# An antibody against a Lokiarchaeota dehydratase, side chain by side chain

The starting design is an antibody Fv set against strands and a neighboring loop of a dehydratase from Candidatus Lokiarchaeota, possibly one domain of the protein. Nothing here is measured in a lab: structures and outcomes alike are computed predictions.

Target sequence: MDKEDLFFEDISTGMELPTSKRGPIVRQQLIDYASASGDYNKIHYDEGFAKIAKLPGCIAHGMLVMSIVGSHITDWAKGGVLKDFKIRFAGMTNENDTLMLKGKVLKKYSENGENLVEISVLSETQDERITTQGSAVIALKTK

Starting design: VH: EVQLQQSGPVLVKPGASVKISCKASGYDFFNSLMHWVRQSNGKSLEWIGRINPLLYFISYKHNFKDKASLTVDKSSSTAYMELHSLTSEDSAVYYCARGAFTYWGQGTTLTVSS VL: QAVVTQESALTTSPGETVTLTCRSSTGAVTDPKQVNWVQEKPDHLFTGLIAGTSRKAPGVPARFSGSLIGDKAALTITGAQTEDEAIYFCALRHDDVRVFGGGTKLTVL

This is the structural model for those sequences.
Amino acid sequence: MDKEDLFFEDISTGMELPTSKRGPIVRQQLIDYASASGDYNKIHYDEGFAKIAKLPGCIAHGMLVMSIVGSHITDWAKGGVLKDFKIRFAGMTNENDTLMLKGKVLKKYSENGENLVEISVLSETQDERITTQGSAVIALKTK
Amino acid sequence: EVQLQQSGPVLVKPGASVKISCKASGYDFFNSLMHWVRQSNGKSLEWIGRINPLLYFISYKHNFKDKASLTVDKSSSTAYMELHSLTSEDSAVYYCARGAFTYWGQGTTLTVSS
Amino acid sequence: QAVVTQESALTTSPGETVTLTCRSSTGAVTDPKQVNWVQEKPDHLFTGLIAGTSRKAPGVPARFSGSLIGDKAALTITGAQTEDEAIYFCALRHDDVRVFGGGTKLTVL
Repeated sequence: MDKEDLFFEDISTGMELPTSKRGPIVRQQLIDYASASGDYNKIHYDEGFAKIAKLPGCIAHGMLVMSIVGSHITDWAKGGVLKDFKIRFAGMTNENDTLMLKGKVLKKYSENGENLVEISVLSETQDERITTQGSAVIALKTK
Repeated sequence: EVQLQQSGPVLVKPGASVKISCKASGYDFFNSLMHWVRQSNGKSLEWIGRINPLLYFISYKHNFKDKASLTVDKSSSTAYMELHSLTSEDSAVYYCARGAFTYWGQGTTLTVSS
Repeated sequence: QAVVTQESALTTSPGETVTLTCRSSTGAVTDPKQVNWVQEKPDHLFTGLIAGTSRKAPGVPARFSGSLIGDKAALTITGAQTEDEAIYFCALRHDDVRVFGGGTKLTVL
């Protein structure tokens, strides 16, 4: 309770989440994620192979980017429970990109004894390429 | 092939409002930001604002917050900018531009004359 | 309020290398990813050239490159051609806000 928990009463429809930055995405992160996930597609860690595939260099795994967006939501919604999280992959995240993470409250409601907040979320690169777009539902406690 | 087709030139009196359209084709409309920029005669470009067409994250330059309203029509892949309370100082050519300014519309000339 | 400054005019000749600069009133330009370069040709034909130092729009010739030089952003045309005669704008990003420079009129004689 002495942390800055987010409470249902703190939420207004249309309010924006604070923008946060993640990155830059470095080669070691891509290598570590390949090992942890078992996805060893060479476009994620072999620059020569990625360029043969007509990419500007190595790119991040889509699920790595999704996990980064998820951390933005959970960092914002301290004390809450993530009930639903959906994203679509709108563009590639290149090695050395920095992700700008944004969100907006779409609605708040109560259902089956839970106090729920639906948000939209997105990630875009520092040069304004959209990488993910989606939504989440978070259960928040009351004061 | 990316194309941004803007609505035609407009002549209006001071105090009016106008809505300029920008129809996008050749790419996924929901995967790119749309910027709006104007160029007054003999002057540099002024950035007006940007919109995420799927989730409606919108940013405006401070001096345009009360002048411009950005919207989209998702079914027609068309971005709109409505300009309010027009004065002769708003006479300019208005452009839509995709993403990092890589593709531009042909421009819409707005003339505000008393 | 940031002011972005460019040379008002430059003259070069075919085959020469020319560099256009873009300076911010708020301090050094330190992040190349915050820079966009745009070309305006006659009849209000706007084309994006470069985002940052490495991302070119489709169809942009290899002779165009972006960089940071000292405290400024720079656009270099290596081996200028007569069709490069145009007005060149830079835009700098400050958070979600863009600020355009006044443009450089490039003459190729």

Numbering runs sequentially along each chain. Heavy CDR-H2 lies across the strands around target Leu122, while CDR-H1 reaches target Ala90 and Gln133. Both antibody chains meet the loop carrying target Glu128. Each trial mutates the best design so far, called the template, and is compared with it.

## The acidic patch and the strands beside it

Trial 1: What happens with tyrosine in place of heavy Arg50 and asparagine in place of light Arg98?

Result: The design ranks far worse. In the template, both arginines form salt bridges with target Glu128, and heavy Arg50 also pairs with target Glu124. The mutant has no reliable pose to inspect. Losing positive charge beside these glutamates is a likely cause, though the two mutations cannot be separated.

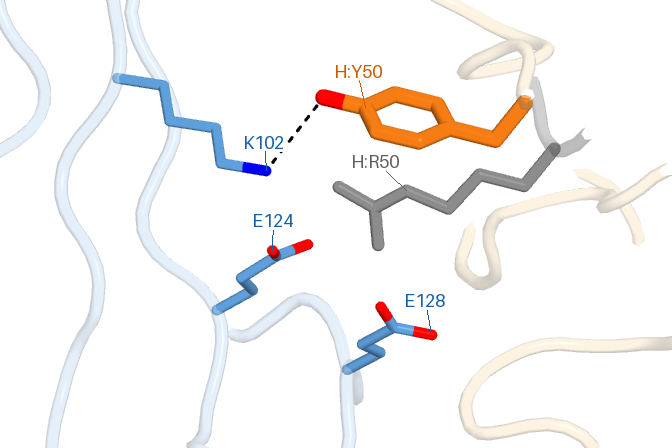
Tyrosine in place of heavy Arg50, with the old side chain gray, the new one orange, and target Lys102, Glu124 and Glu128 blue. The close-ups each come from a single predicted structure, whose polar contacts are dashed; the text follows the consensus of the predictions, so the two can differ.

Trial 2: How does CDR-H2 fare with histidine in place of heavy Leu54 and phenylalanine in place of heavy Leu55?

Result: Predicted affinity is lower. His54 rests against target Gln133 as the leucine does, but Phe55 finds no lasting contact where Leu55 fits against target Ser120, Leu122 and Gln133. Heavy Asn52 also loses its hydrogen bond to Gln133. The rings may fit this surface poorly, and new contacts elsewhere do not compensate.

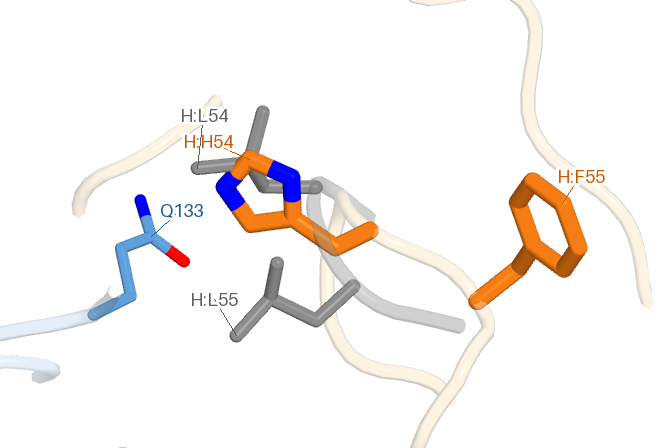
Histidine and phenylalanine in place of heavy Leu54 and Leu55 near target Gln133, with the old binder laid onto the new pose.

Trial 3: What about lysine in place of heavy Phe30, with isoleucine in place of heavy Leu55?

Result: The pair is computed to be unfavorable. Phe30's backbone hydrogen bond to target Gln133 gives way to Lys30 grazing target Ile130. Ile55 keeps target Leu122 but misses Ser120 and Gln133. The heavy Asn52 bond to Gln133 and the heavy Arg50 salt bridge to target Glu128 also go. Either mutation could be responsible.

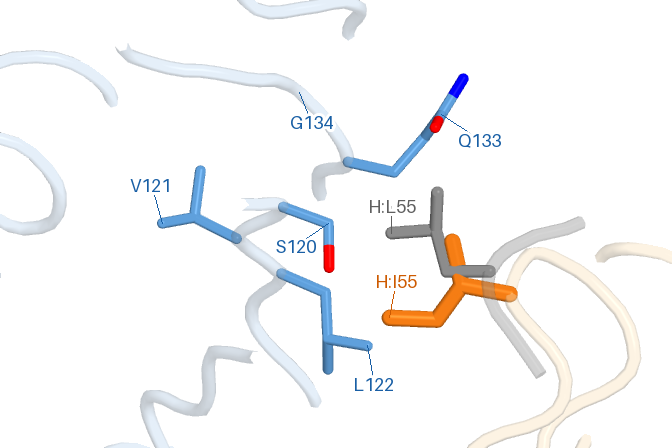
Isoleucine in place of heavy Leu55, beside target Ser120, Leu122 and Gln133.

Trial 4: What follows from aspartate in place of heavy Leu33 and serine in place of heavy Tyr56?

Result: These mutations are predicted to destabilize the complex greatly. In the template, Leu33 nestles against target Glu124, Glu128 and Ile130, and Tyr56's backbone hydrogen-bonds to target Lys104. The mutant cannot be placed with confidence. An aspartate would plausibly repel the glutamates, although the serine may contribute too.

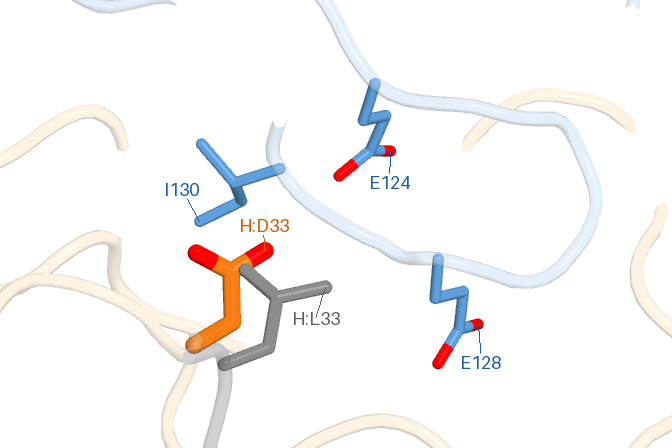
Aspartate in place of heavy Leu33, with target Glu124, Glu128 and Ile130.

## Heavy CDR-H1 and CDR-H2

Trial 5: What does leucine in place of heavy Asn31 do?

Result: It ranks worse. Asn31 touches target Ala90 and hydrogen-bonds to its backbone. Leu31 keeps the touch, but its nonpolar side chain cannot make that bond. A backbone-to-backbone bond with target Ile130 appears, while heavy Phe30 and Asn52 lose their bonds to target Gln133, suggesting a costly local shift.

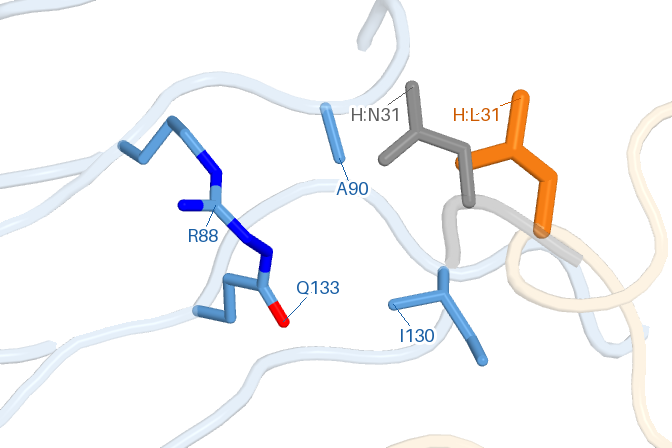
Leucine in place of heavy Asn31, near target Ala90, Ile130 and Gln133.

Trial 6: How does isoleucine in place of heavy Phe57 compare?

Result: The mutation is expected to hurt. Phe57 spreads over target Lys102, Gly103, Lys104 and Leu122, and Ile57 reaches all but Lys102. A flat ring probably covers the exposed glycine backbone and the flanking lysine stems better than a branched side chain can.

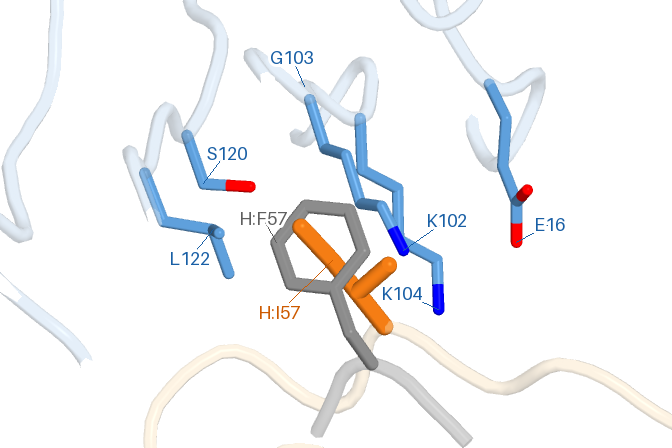
Isoleucine in place of heavy Phe57, against target Lys102, Gly103, Lys104 and Leu122.

Trial 7: And isoleucine in place of heavy Asn31?

Result: Predicted affinity drops. Ile31 loses the contact with target Ala90 altogether and, like leucine, bonds backbone to backbone with target Ile130. Again heavy Phe30 and Asn52 let go of target Gln133. The repeated pattern suggests that the polar asparagine helps position this part of the interface.

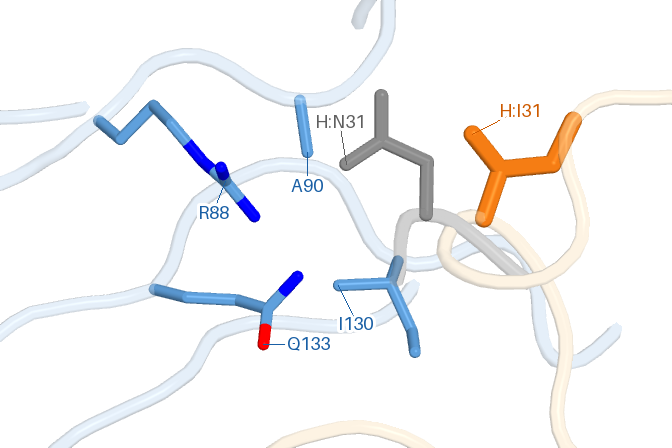
Isoleucine in place of heavy Asn31, near target Ala90, Ile130 and Gln133.

Trial 8: What happens with leucine in place of heavy Phe57?

Result: The design ranks far below the template. The ring's contacts with target Lys102 through Lys104 and Leu122 give way to no dependable pose. Hydrophobicity alone seems insufficient here, but the contacts do not explain why leucine fares worse than isoleucine.

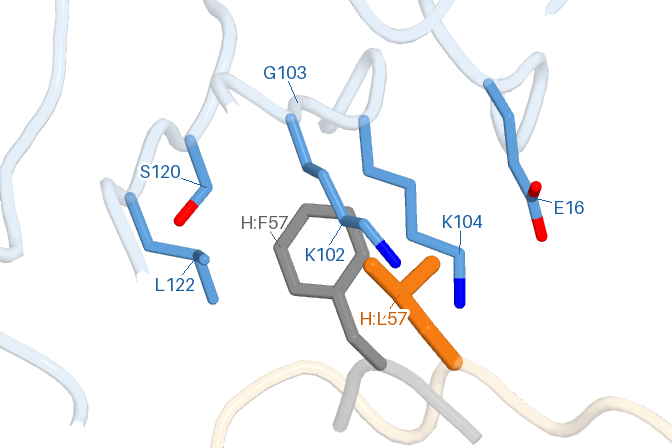
Leucine in place of heavy Phe57, with target Lys102, Gly103, Lys104 and Leu122.

## Around the target's Glu128 loop

Trial 9: What comes of isoleucine in place of heavy Leu33 and glycine in place of heavy Ala100?

Result: The pair is predicted to stabilize the complex, and this design becomes the template. Ile33 keeps leucine's contacts with target Glu128 and Ile130 but gives up Glu124. In CDR-H3, Ala100 only brushes target Asp127, whereas Gly100's backbone hydrogen-bonds to Glu128. Heavy Asn31 also gains a bond to target Gln133. Dropping the methyl group may let the backbone approach more closely, but neither mutation is tested alone.

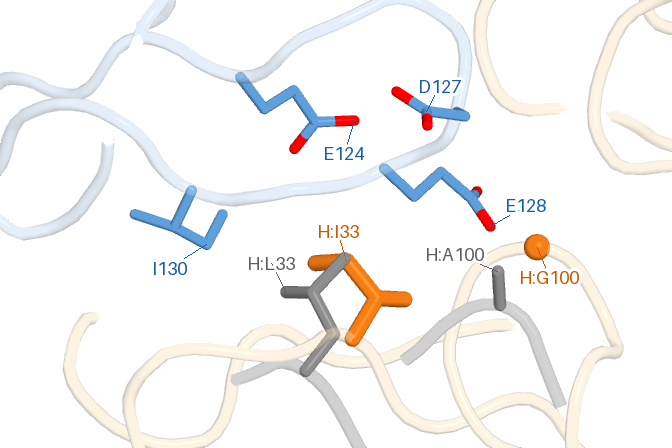
Isoleucine and glycine in place of heavy Leu33 and Ala100, with target Glu124, Asp127, Glu128 and Ile130.

Trial 10: How does CDR-L2 respond to asparagine in place of light Ser54 and aspartate in place of light Arg55?

Result: The design ranks worse. In this template, Arg55 sits near the like-charged target Arg129, so reversing its charge might look attractive. Yet Asp55 finds no stable partner, and position 54 has none before or after. Heavy Leu55 loses touch with target Ser120. Repulsion from target Asp127 is possible, but the contacts give no clear explanation.

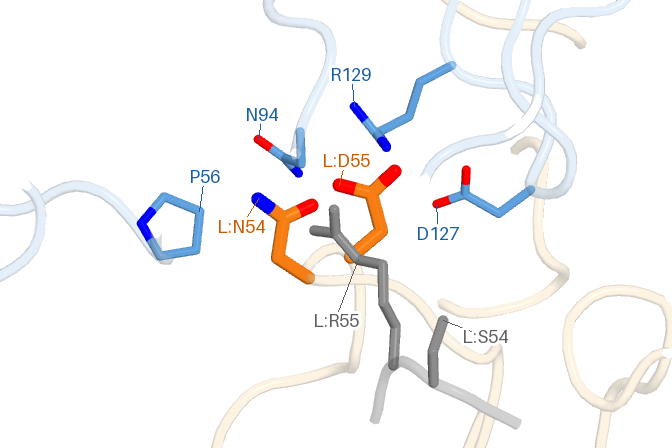
Asparagine and aspartate in place of light Ser54 and Arg55 near target Asp127 and Arg129, with the old binder laid onto the new pose.

Trial 11: What about histidine in place of heavy Gly100?

Result: Histidine is computed to be unfavorable. The glycine's backbone bond to target Glu128 is exchanged for a histidine bond to the backbone of target Asp127. Light Lys33 shifts too, gaining a salt bridge with target Asp97 but approaching the positive Arg129. A bulky side chain here may prevent the close approach that glycine allows.

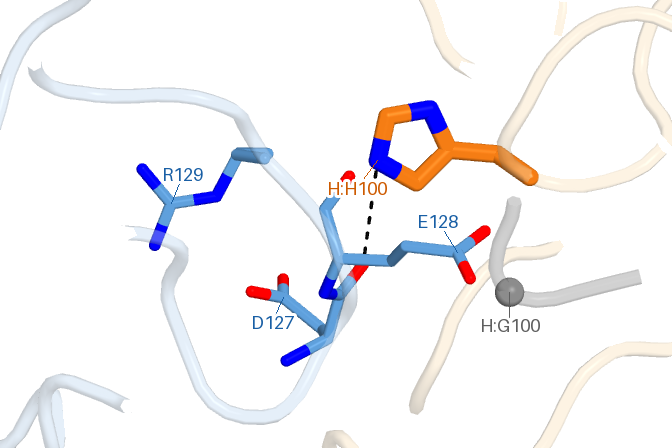
Histidine in place of heavy Gly100, beside target Asp127, Glu128 and Arg129.

Trial 12: What is the effect of leucine in place of heavy Ser32?

Result: Predicted affinity is much lower. Ser32 only skims target Ile130, while Leu32 leans on target Arg129 and neighboring heavy Ile33 gains contacts. However, heavy Phe30 and Asn31 both lose their hydrogen bonds to target Gln133. The added bulk seems to move CDR-H1, and the extra packing does not repay the loss.

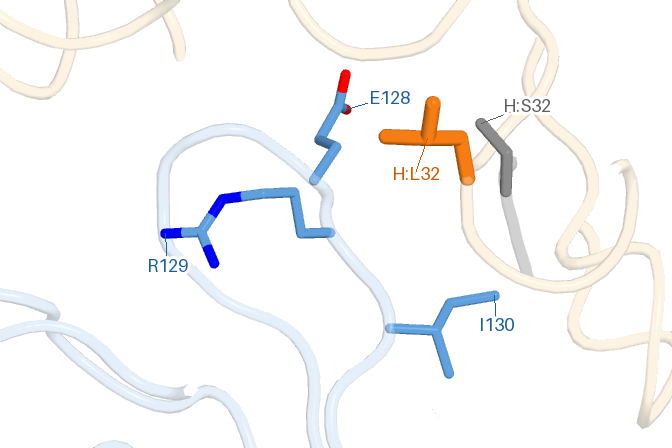
Leucine in place of heavy Ser32, next to target Glu128, Arg129 and Ile130.

Trial 13: What does serine in place of heavy Gly99 do?

Result: It ranks better and is carried into the template. Gly99 makes only faint contact with target Asp127 and Glu128. Ser99 hydrogen-bonds to both the backbone and the side chain of Glu128, so a small hydroxyl appears well suited to this spot. Light Gln34 gains contact with target Gln126, and light Arg93 bonds to the backbone of target Thr125, although heavy Asn31 loses its bond to target Ala90.

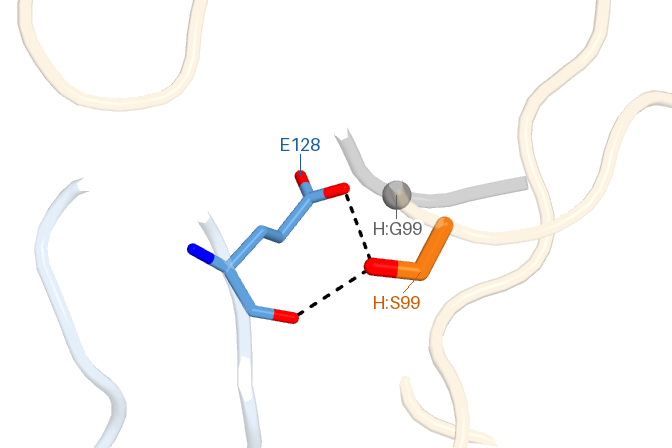
Serine in place of heavy Gly99, beside target Glu128.

## The strand face and light CDR-L2

Trial 14: What happens with isoleucine in place of both heavy Phe57 and light Arg55?

Result: The combination is expected to hurt badly. Heavy Ile57 holds target Lys102 through Lys104 but loses the ring's contacts with Ser120 and Leu122. Light Ile55 removes the positive charge near target Arg129 and only grazes Asp127. Heavy Ser99's bonds to target Glu128 vanish, as does heavy Leu55's backbone bond to Lys104. Isoleucine at heavy 57 also ranks worse alone in trial 6, but the light mutation's share is unknown.

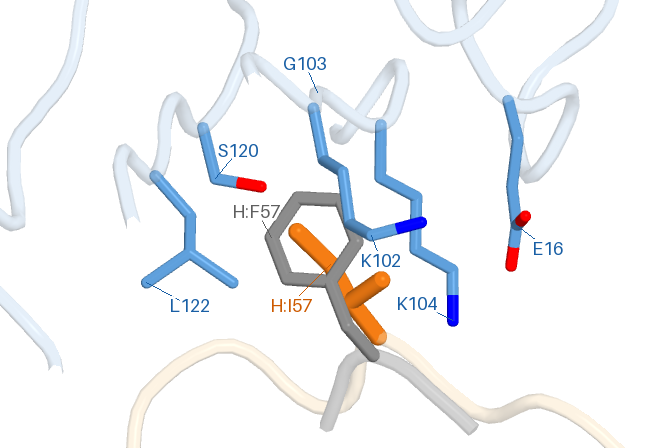
Isoleucine in place of heavy Phe57, against target Lys102, Gly103, Lys104, Ser120 and Leu122.

## What this target wants

The best design comes from trial 13 and carries heavy Ile33, Ser99 and Gly100. It ranks far better than the start, and its interface is predicted with confidence.

Final design: VH: EVQLQQSGPVLVKPGASVKISCKASGYDFFNSIMHWVRQSNGKSLEWIGRINPLLYFISYKHNFKDKASLTVDKSSSTAYMELHSLTSEDSAVYYCARSGFTYWGQGTTLTVSS VL: QAVVTQESALTTSPGETVTLTCRSSTGAVTDPKQVNWVQEKPDHLFTGLIAGTSRKAPGVPARFSGSLIGDKAALTITGAQTEDEAIYFCALRHDDVRVFGGGTKLTVL

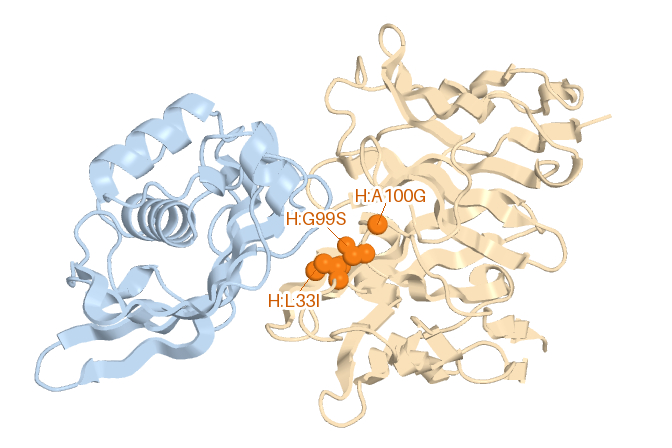
The final complex, with the target pale blue, the binder pale orange, and side chains that differ from the start as orange spheres.

The predictions favor surrounding target Glu128 with positive charges and hydrogen-bonding groups: heavy Arg50 and light Arg98 for salt bridges, with heavy His35 and Ser99 for hydrogen bonds. Serine at heavy 99 is the one gain traced to a single mutation. Nearby, they favor nonpolar isoleucine at heavy 33 together with glycine at heavy 100.

On the strands, they favor an aromatic ring at heavy 57 and the original leucines at heavy 54 and 55, although the leucines are only tested in paired mutations. Polar Asn31 and small Ser32 in the heavy chain appear to preserve the hydrogen bonds around target Gln133, which come from heavy Phe30's backbone, Asn31 and Asn52.

The predictions argue against aliphatic side chains at heavy 31 or 57 and added bulk at heavy 32 or 100. With less certainty, they also discourage removing the arginines near the acidic residues or bringing an aspartate close to them.